# Editing an antibody against a phage head-tail adaptor

Our target is a putative SPP1-family phage head-tail adaptor from Bacillaceae.

Target sequence (its residues carry no prefix): MNIGRLKHRISLIEEVQTETTNGFKQKEWVEVKKTWSDIHTYQRSKKVENDKEFEEVTIVFTLRYQTINKNHRIRYQGKDFIIQSVQDKTFEKRFLEVSASEVV

Starting antibody Fv (heavy chain H: and light chain L:, each numbered sequentially): VH: EVKLLESGPGLVQPSQTLSLTCTVSGFSDDSDSDSWVRQPPGKGLEWIAAITDNGALLYNSALKSRLSINRDTSKSQVFLKMNSLQTEDTAIYFCTRGNLSGGFEYWGPGTMVTVSS VL: DIQMTQSPPSLSASLGDKVTITCQASQDIQVLLAWYQQKPGKAPRQLIRYARIPQLGTPSRFSGSGSGRDFSFSISNVASEDIASYYCLQAEPLSTFGAGTKLEIK

Every structure and outcome here is computed, and none is measured.

## Trial 1: H:S101N + L:L56R

We begin with H:S101N + L:L56R, and predicted binding is greatly diminished. In the starting design, our first template, H:S101 grazes H72 and L:L56 rests against K25. The variant has no reliable pose to inspect. Arginine beside a lysine could be repulsive, but we cannot separate the two edits.

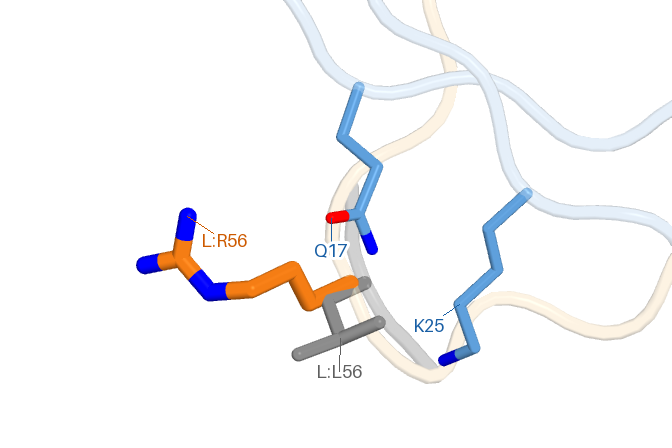
L:L56R near target Q17 and K25, with the old side chain gray, the new one orange and target residues blue. Here and below, any dashes link polar atoms that lie close in one sampled model; the text counts only contacts that most of the models share.

## Trial 2: H:L57E + L:Q30E

We compare H:L57E + L:Q30E with the template, and the computed outcome is strongly negative for binding. Originally, H:L57 brushes K93, while L:Q30 packs against K33 and K34 and hydrogen-bonds to the K34 backbone. Glutamates near lysines sound attractive, yet the model cannot place this variant with confidence. Complementary charge is apparently not enough.

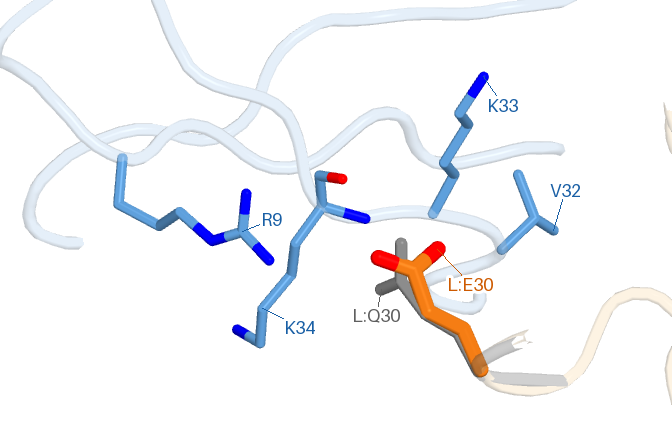
L:Q30E with target R9, V32, K33 and K34, the variant laid onto the earlier design's pose.

## Trial 3: H:F27G + L:Y50R

For predicted binding, H:F27G + L:Y50R is very harmful. H:F27 has only a glancing contact with K70, but L:Y50 hydrogen-bonds to E14 and lies against E14 and V32. With both rings gone, no dependable pose emerges. Arginine may cover V32 poorly, or glycine may loosen CDR-H1.

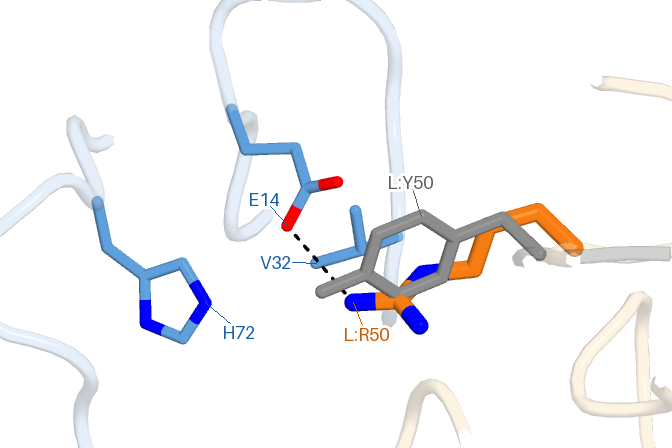
L:Y50R with target E14, V32 and H72.

## Trial 4: H:N99Q + L:L56Y

With H:N99Q + L:L56Y, we expect binding to fall far below the template's. H:N99, in CDR-H3, hydrogen-bonds to E14 and packs against N69. Glutamine keeps the amide but carries it one carbon farther out, while tyrosine adds bulk where L:L56 meets K25. Either might spoil the fit, and the pose is too uncertain to tell us which.

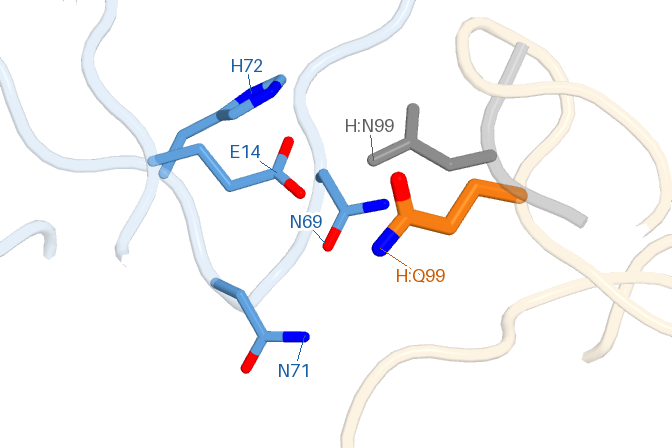
H:N99Q with target E14, N69, N71 and H72.

## Trial 5: L:I53V

With L:I53V in place, the binder is predicted to underperform the template badly. L:I53, in CDR-L2, makes a hydrophobic contact with V16. Valine is just one carbon smaller, yet the model no longer settles on a pose. Perhaps the starting interface is fragile, since that one contact hardly explains so large a loss.

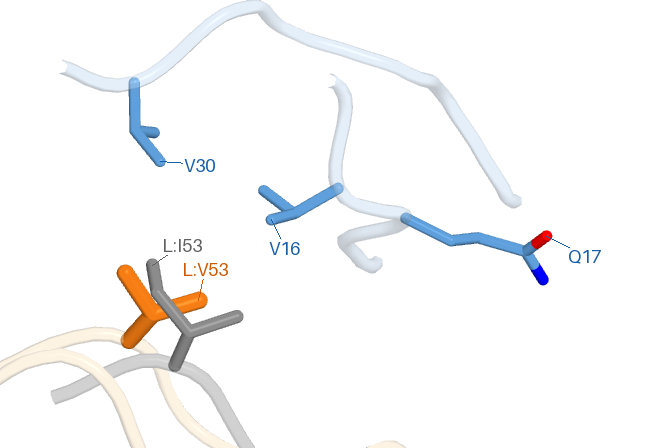
L:I53V with target V16, Q17 and V30.

## Trial 6: H:S31N

Incorporating H:S31N is predicted to boost affinity. The serine in CDR-H1 has no consistent target contact, whereas the longer asparagine just reaches K70 and N71. Meanwhile, H:D29 loses its backbone hydrogen bond to N71. An amide plausibly suits this polar loop, though such light contacts do not fully explain the gain. This variant becomes the template.

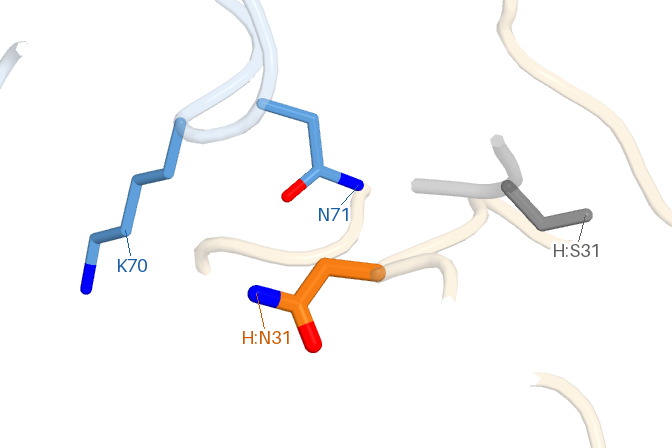
H:S31N with target K70 and N71, the old binder laid onto the new pose.

## Trial 7: H:N99V

Next we examine H:N99V, which diminishes predicted binding. In the current template, H:N99 hydrogen-bonds to E14 and H72. Valine's side chain can make neither bond, and it only skims E14, N69 and H72. Elsewhere, H:N31 gains a hydrogen bond to N71 and H:L100 packs against T67, but these do not compensate. The site seems to need a polar side chain, and we keep asparagine.

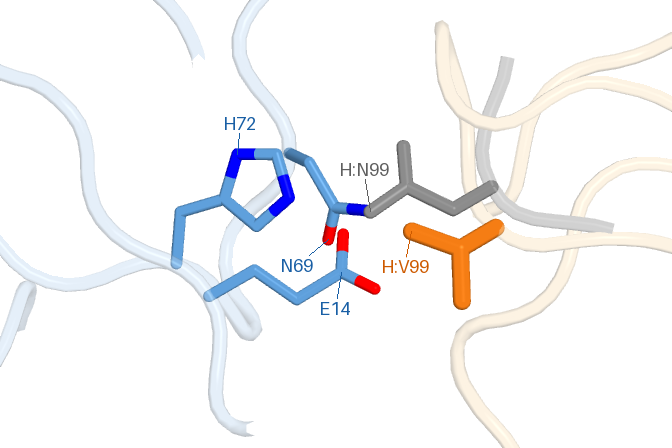
H:N99V with target E14, N69 and H72.

## Trial 8: H:D53W

Against the template, H:D53W computes as positive for binding. The aspartate in CDR-H2 hardly reaches I68, N69 and K70. Tryptophan hydrogen-bonds to the I68 backbone and packs against N69, K70 and V86. Its indole offers both a broad face and an NH donor, which probably suits a loop with an available backbone carbonyl.

Elsewhere, H:L57 gains a backbone hydrogen bond to K93, H:L100 packs against T67, and H:S101 hydrogen-bonds to T67, although L:Q30 loses its packing against K34. We carry H:D53W forward alongside H:S31N.

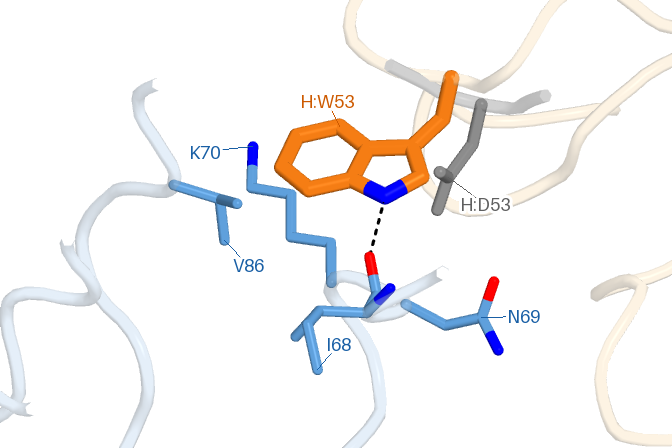
H:D53W with target I68, N69, K70 and V86.

## Trial 9: H:L58I

For predicted binding, H:L58I is of little consequence. Leucine lightly touches Y65 and T67, and isoleucine lightly touches only T67. Nearby, H:S101 gains a hydrogen bond to N69 as H:N99 loses its backbone bond to that residue. This CDR-H2 position seems too peripheral for the branching to matter, and the template stays.

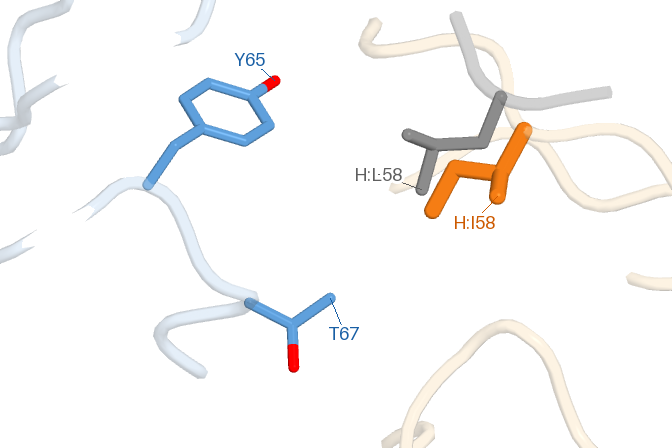
H:L58I with target Y65 and T67.

## Trial 10: L:Y50F

Once we make L:Y50F, binding is expected to decrease relative to the template. Phenylalanine still packs against E14 and V32, but without the hydroxyl it cannot hydrogen-bond to E14. Other hydrogen bonds go too: the backbone bond from H:N99 to N69, H:S101 to T67, and L:E92 to the T67 backbone. We can infer that the hydroxyl helps seat the wider interface, so tyrosine remains.

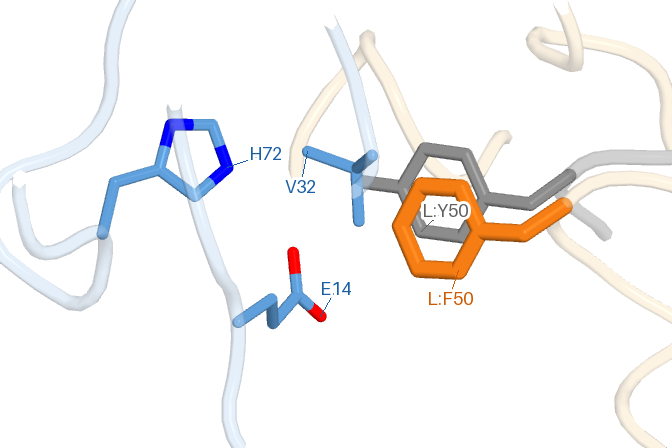
L:Y50F with target E14, V32 and H72.

## Trial 11: L:R49Y

With L:R49Y in place, the modelled binder roughly matches the template. This framework arginine forms a salt bridge with E14, and tyrosine gives that up to pack against V16. H:N99 also swaps its backbone hydrogen bond to N69 for another bond to the same residue. The new packing may offset the lost charge pair, so the salt bridge looks replaceable. With no gain, we keep arginine.

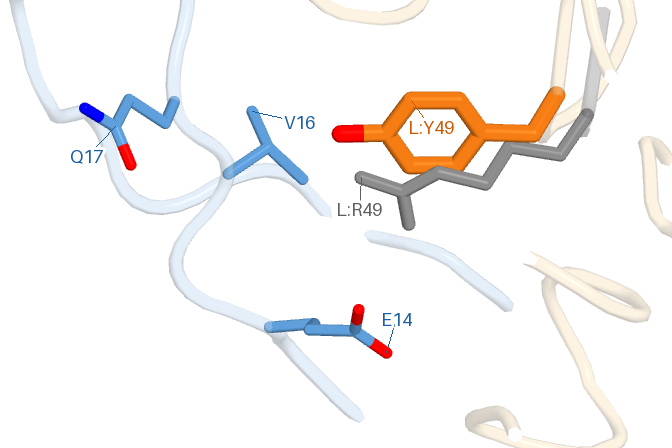
L:R49Y with target E14, V16 and Q17.

## Trial 12: L:V31I + L:Y50I

Incorporating L:V31I + L:Y50I is predicted to reduce affinity. L:I31 packs against V32 just as the valine does, and L:L32 picks up contact there too. L:I50, however, loses the tyrosine's bond and packing with E14, and merely brushes V16 and V32. The H:N99 backbone bond to N69 and the H:S101 bond to T67 also disappear. Given L:Y50F, the missing tyrosine is the likelier cause, though this pair cannot prove it. We keep neither edit.

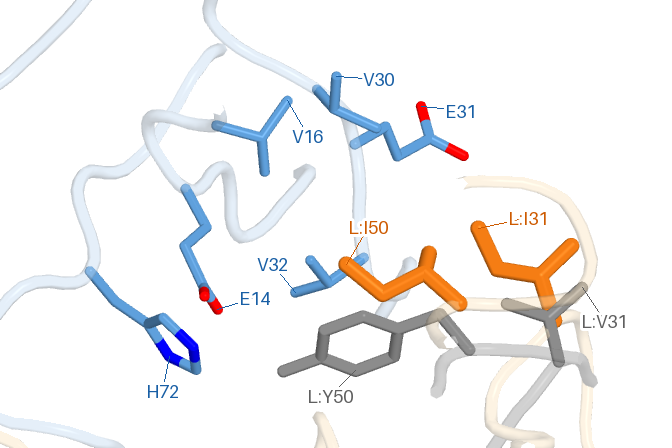
L:V31I + L:Y50I with target E14, V16, V30, E31, V32 and H72.

## Trial 13: H:A56L

Now we examine H:A56L, and predicted binding is essentially unaffected. Alanine in CDR-H2 scarcely meets Y65, while leucine packs against it. But H:L57 loses its backbone bond to K93, and H:L100 its packing against T67. The local gain seems to be paid for elsewhere, so the template is unchanged.

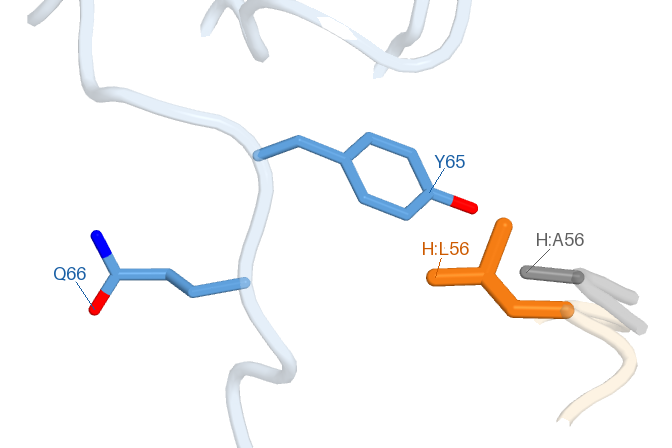
H:A56L with target Y65 and Q66.

## Trial 14: H:A56T + L:Q30E

Set against the template, H:A56T + L:Q30E computes as strongly negative for binding. Threonine, like alanine, only grazes Y65. L:E30 still packs against K33 but loses glutamine's hydrogen bond to the K34 backbone. H:W53 also loses V86, and the backbone bonds from H:L57 to K93 and H:N99 to N69 go. A different H:N99 bond to N69 and L:L32 packing against V32 do not make up for this.

Glutamine can donate a hydrogen bond to a backbone carbonyl, and charged glutamate cannot. That fits both trials containing L:Q30E, though neither isolates it. The template stands.

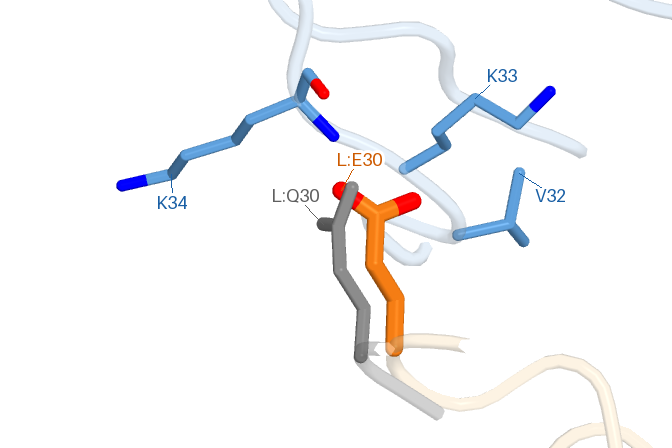
L:Q30E with target V32, K33 and K34.

## Trial 15: H:N31S + H:W53F

For predicted binding, H:N31S + H:W53F is harmful. In this template H:N31 packs against K70, which the restored serine hardly touches. Phenylalanine packs against I68, N69 and K70, but it has no donor for the I68 backbone and no longer packs against V86. Hydrogen bonds from H:L57 to K93, and from H:S101 and L:E92 to T67, are lost as well. Both edits may contribute, and we retain asparagine and tryptophan.

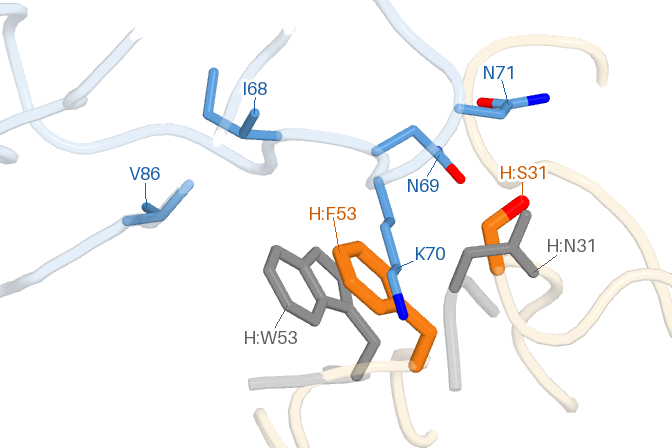
H:N31S + H:W53F with target I68, N69, K70, N71 and V86.

## Trial 16: H:S101M + L:P54L

With H:S101M + L:P54L, we expect binding to increase over the template. H:S101 offers a hydrogen bond to T67. Methionine trades this for packing against L12, K33, Q66, T67, I68 and H72, its flexible, nonpolar chain apparently filling a hollow between the target's strands and loop. L:54 has no consistent target contact as either proline or leucine.

H:N31 also gains a backbone bond to N69 as H:N99 loses its own, and L:Q30 regains its packing against K34. The contacts point toward methionine, but an indirect effect of L:P54L remains possible. We carry both forward.

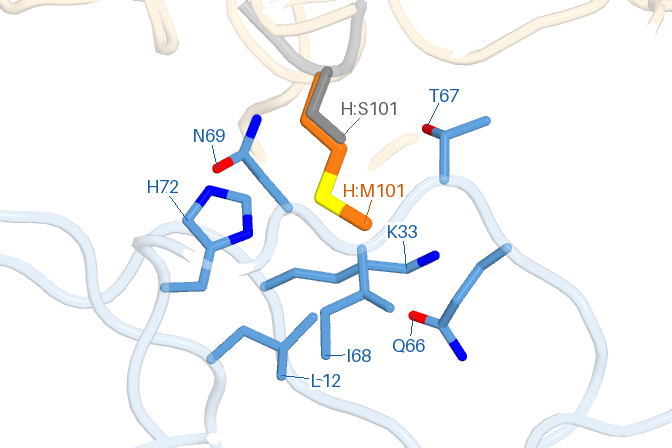
H:S101M with target L12, K33, Q66, T67, I68, N69 and H72.

## The resulting design

Our best design combines H:S31N + H:D53W + H:S101M + L:P54L. Its modelled interface is confident, and it is predicted to bind far better than the starting antibody.

Final sequence: VH: EVKLLESGPGLVQPSQTLSLTCTVSGFSDDNDSDSWVRQPPGKGLEWIAAITWNGALLYNSALKSRLSINRDTSKSQVFLKMNSLQTEDTAIYFCTRGNLMGGFEYWGPGTMVTVSS VL: DIQMTQSPPSLSASLGDKVTITCQASQDIQVLLAWYQQKPGKAPRQLIRYARILQLGTPSRFSGSGSGRDFSFSISNVASEDIASYYCLQAEPLSTFGAGTKLEIK

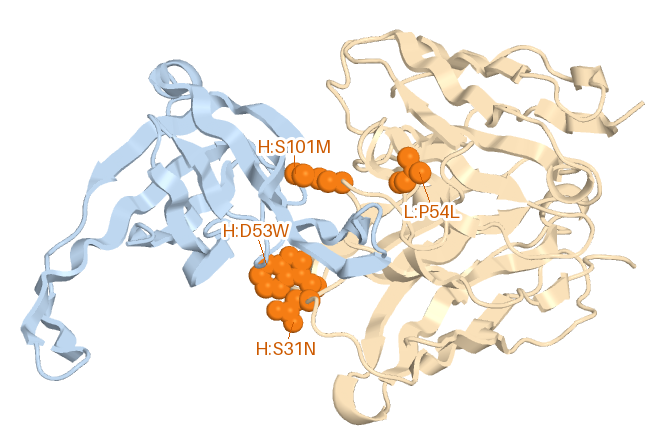
The whole final complex, with the target pale blue, the binder pale orange and side chains that differ from the start as orange spheres.

## What this target wants

Along the target loop from Q66 to H72, the predictions favor broad packing combined with backbone hydrogen bonds. That means tryptophan at H:53, asparagine at H:31 and probably a long nonpolar side chain at H:101, with H:L100 and L:P93 resting against T67.

On the strands, they favor neutral hydrogen-bond donors for E14, namely H:N99 and L:Y50, and hydrophobic cover for V16 and V32 from L:I53, L:V31 and the tyrosine ring. L:Q30 bonds to the K34 backbone, while L:E92 pairs with K33. There appears to be more freedom at L:49 and H:58, and H:56 tolerates leucine.

The predictions argue against stripping the polar groups from H:99 or L:50, against shortening L:I53 and, less certainly, against glutamate at L:30. On this surface, they favor keeping a well-placed donor over adding a charge simply because its opposite lies nearby.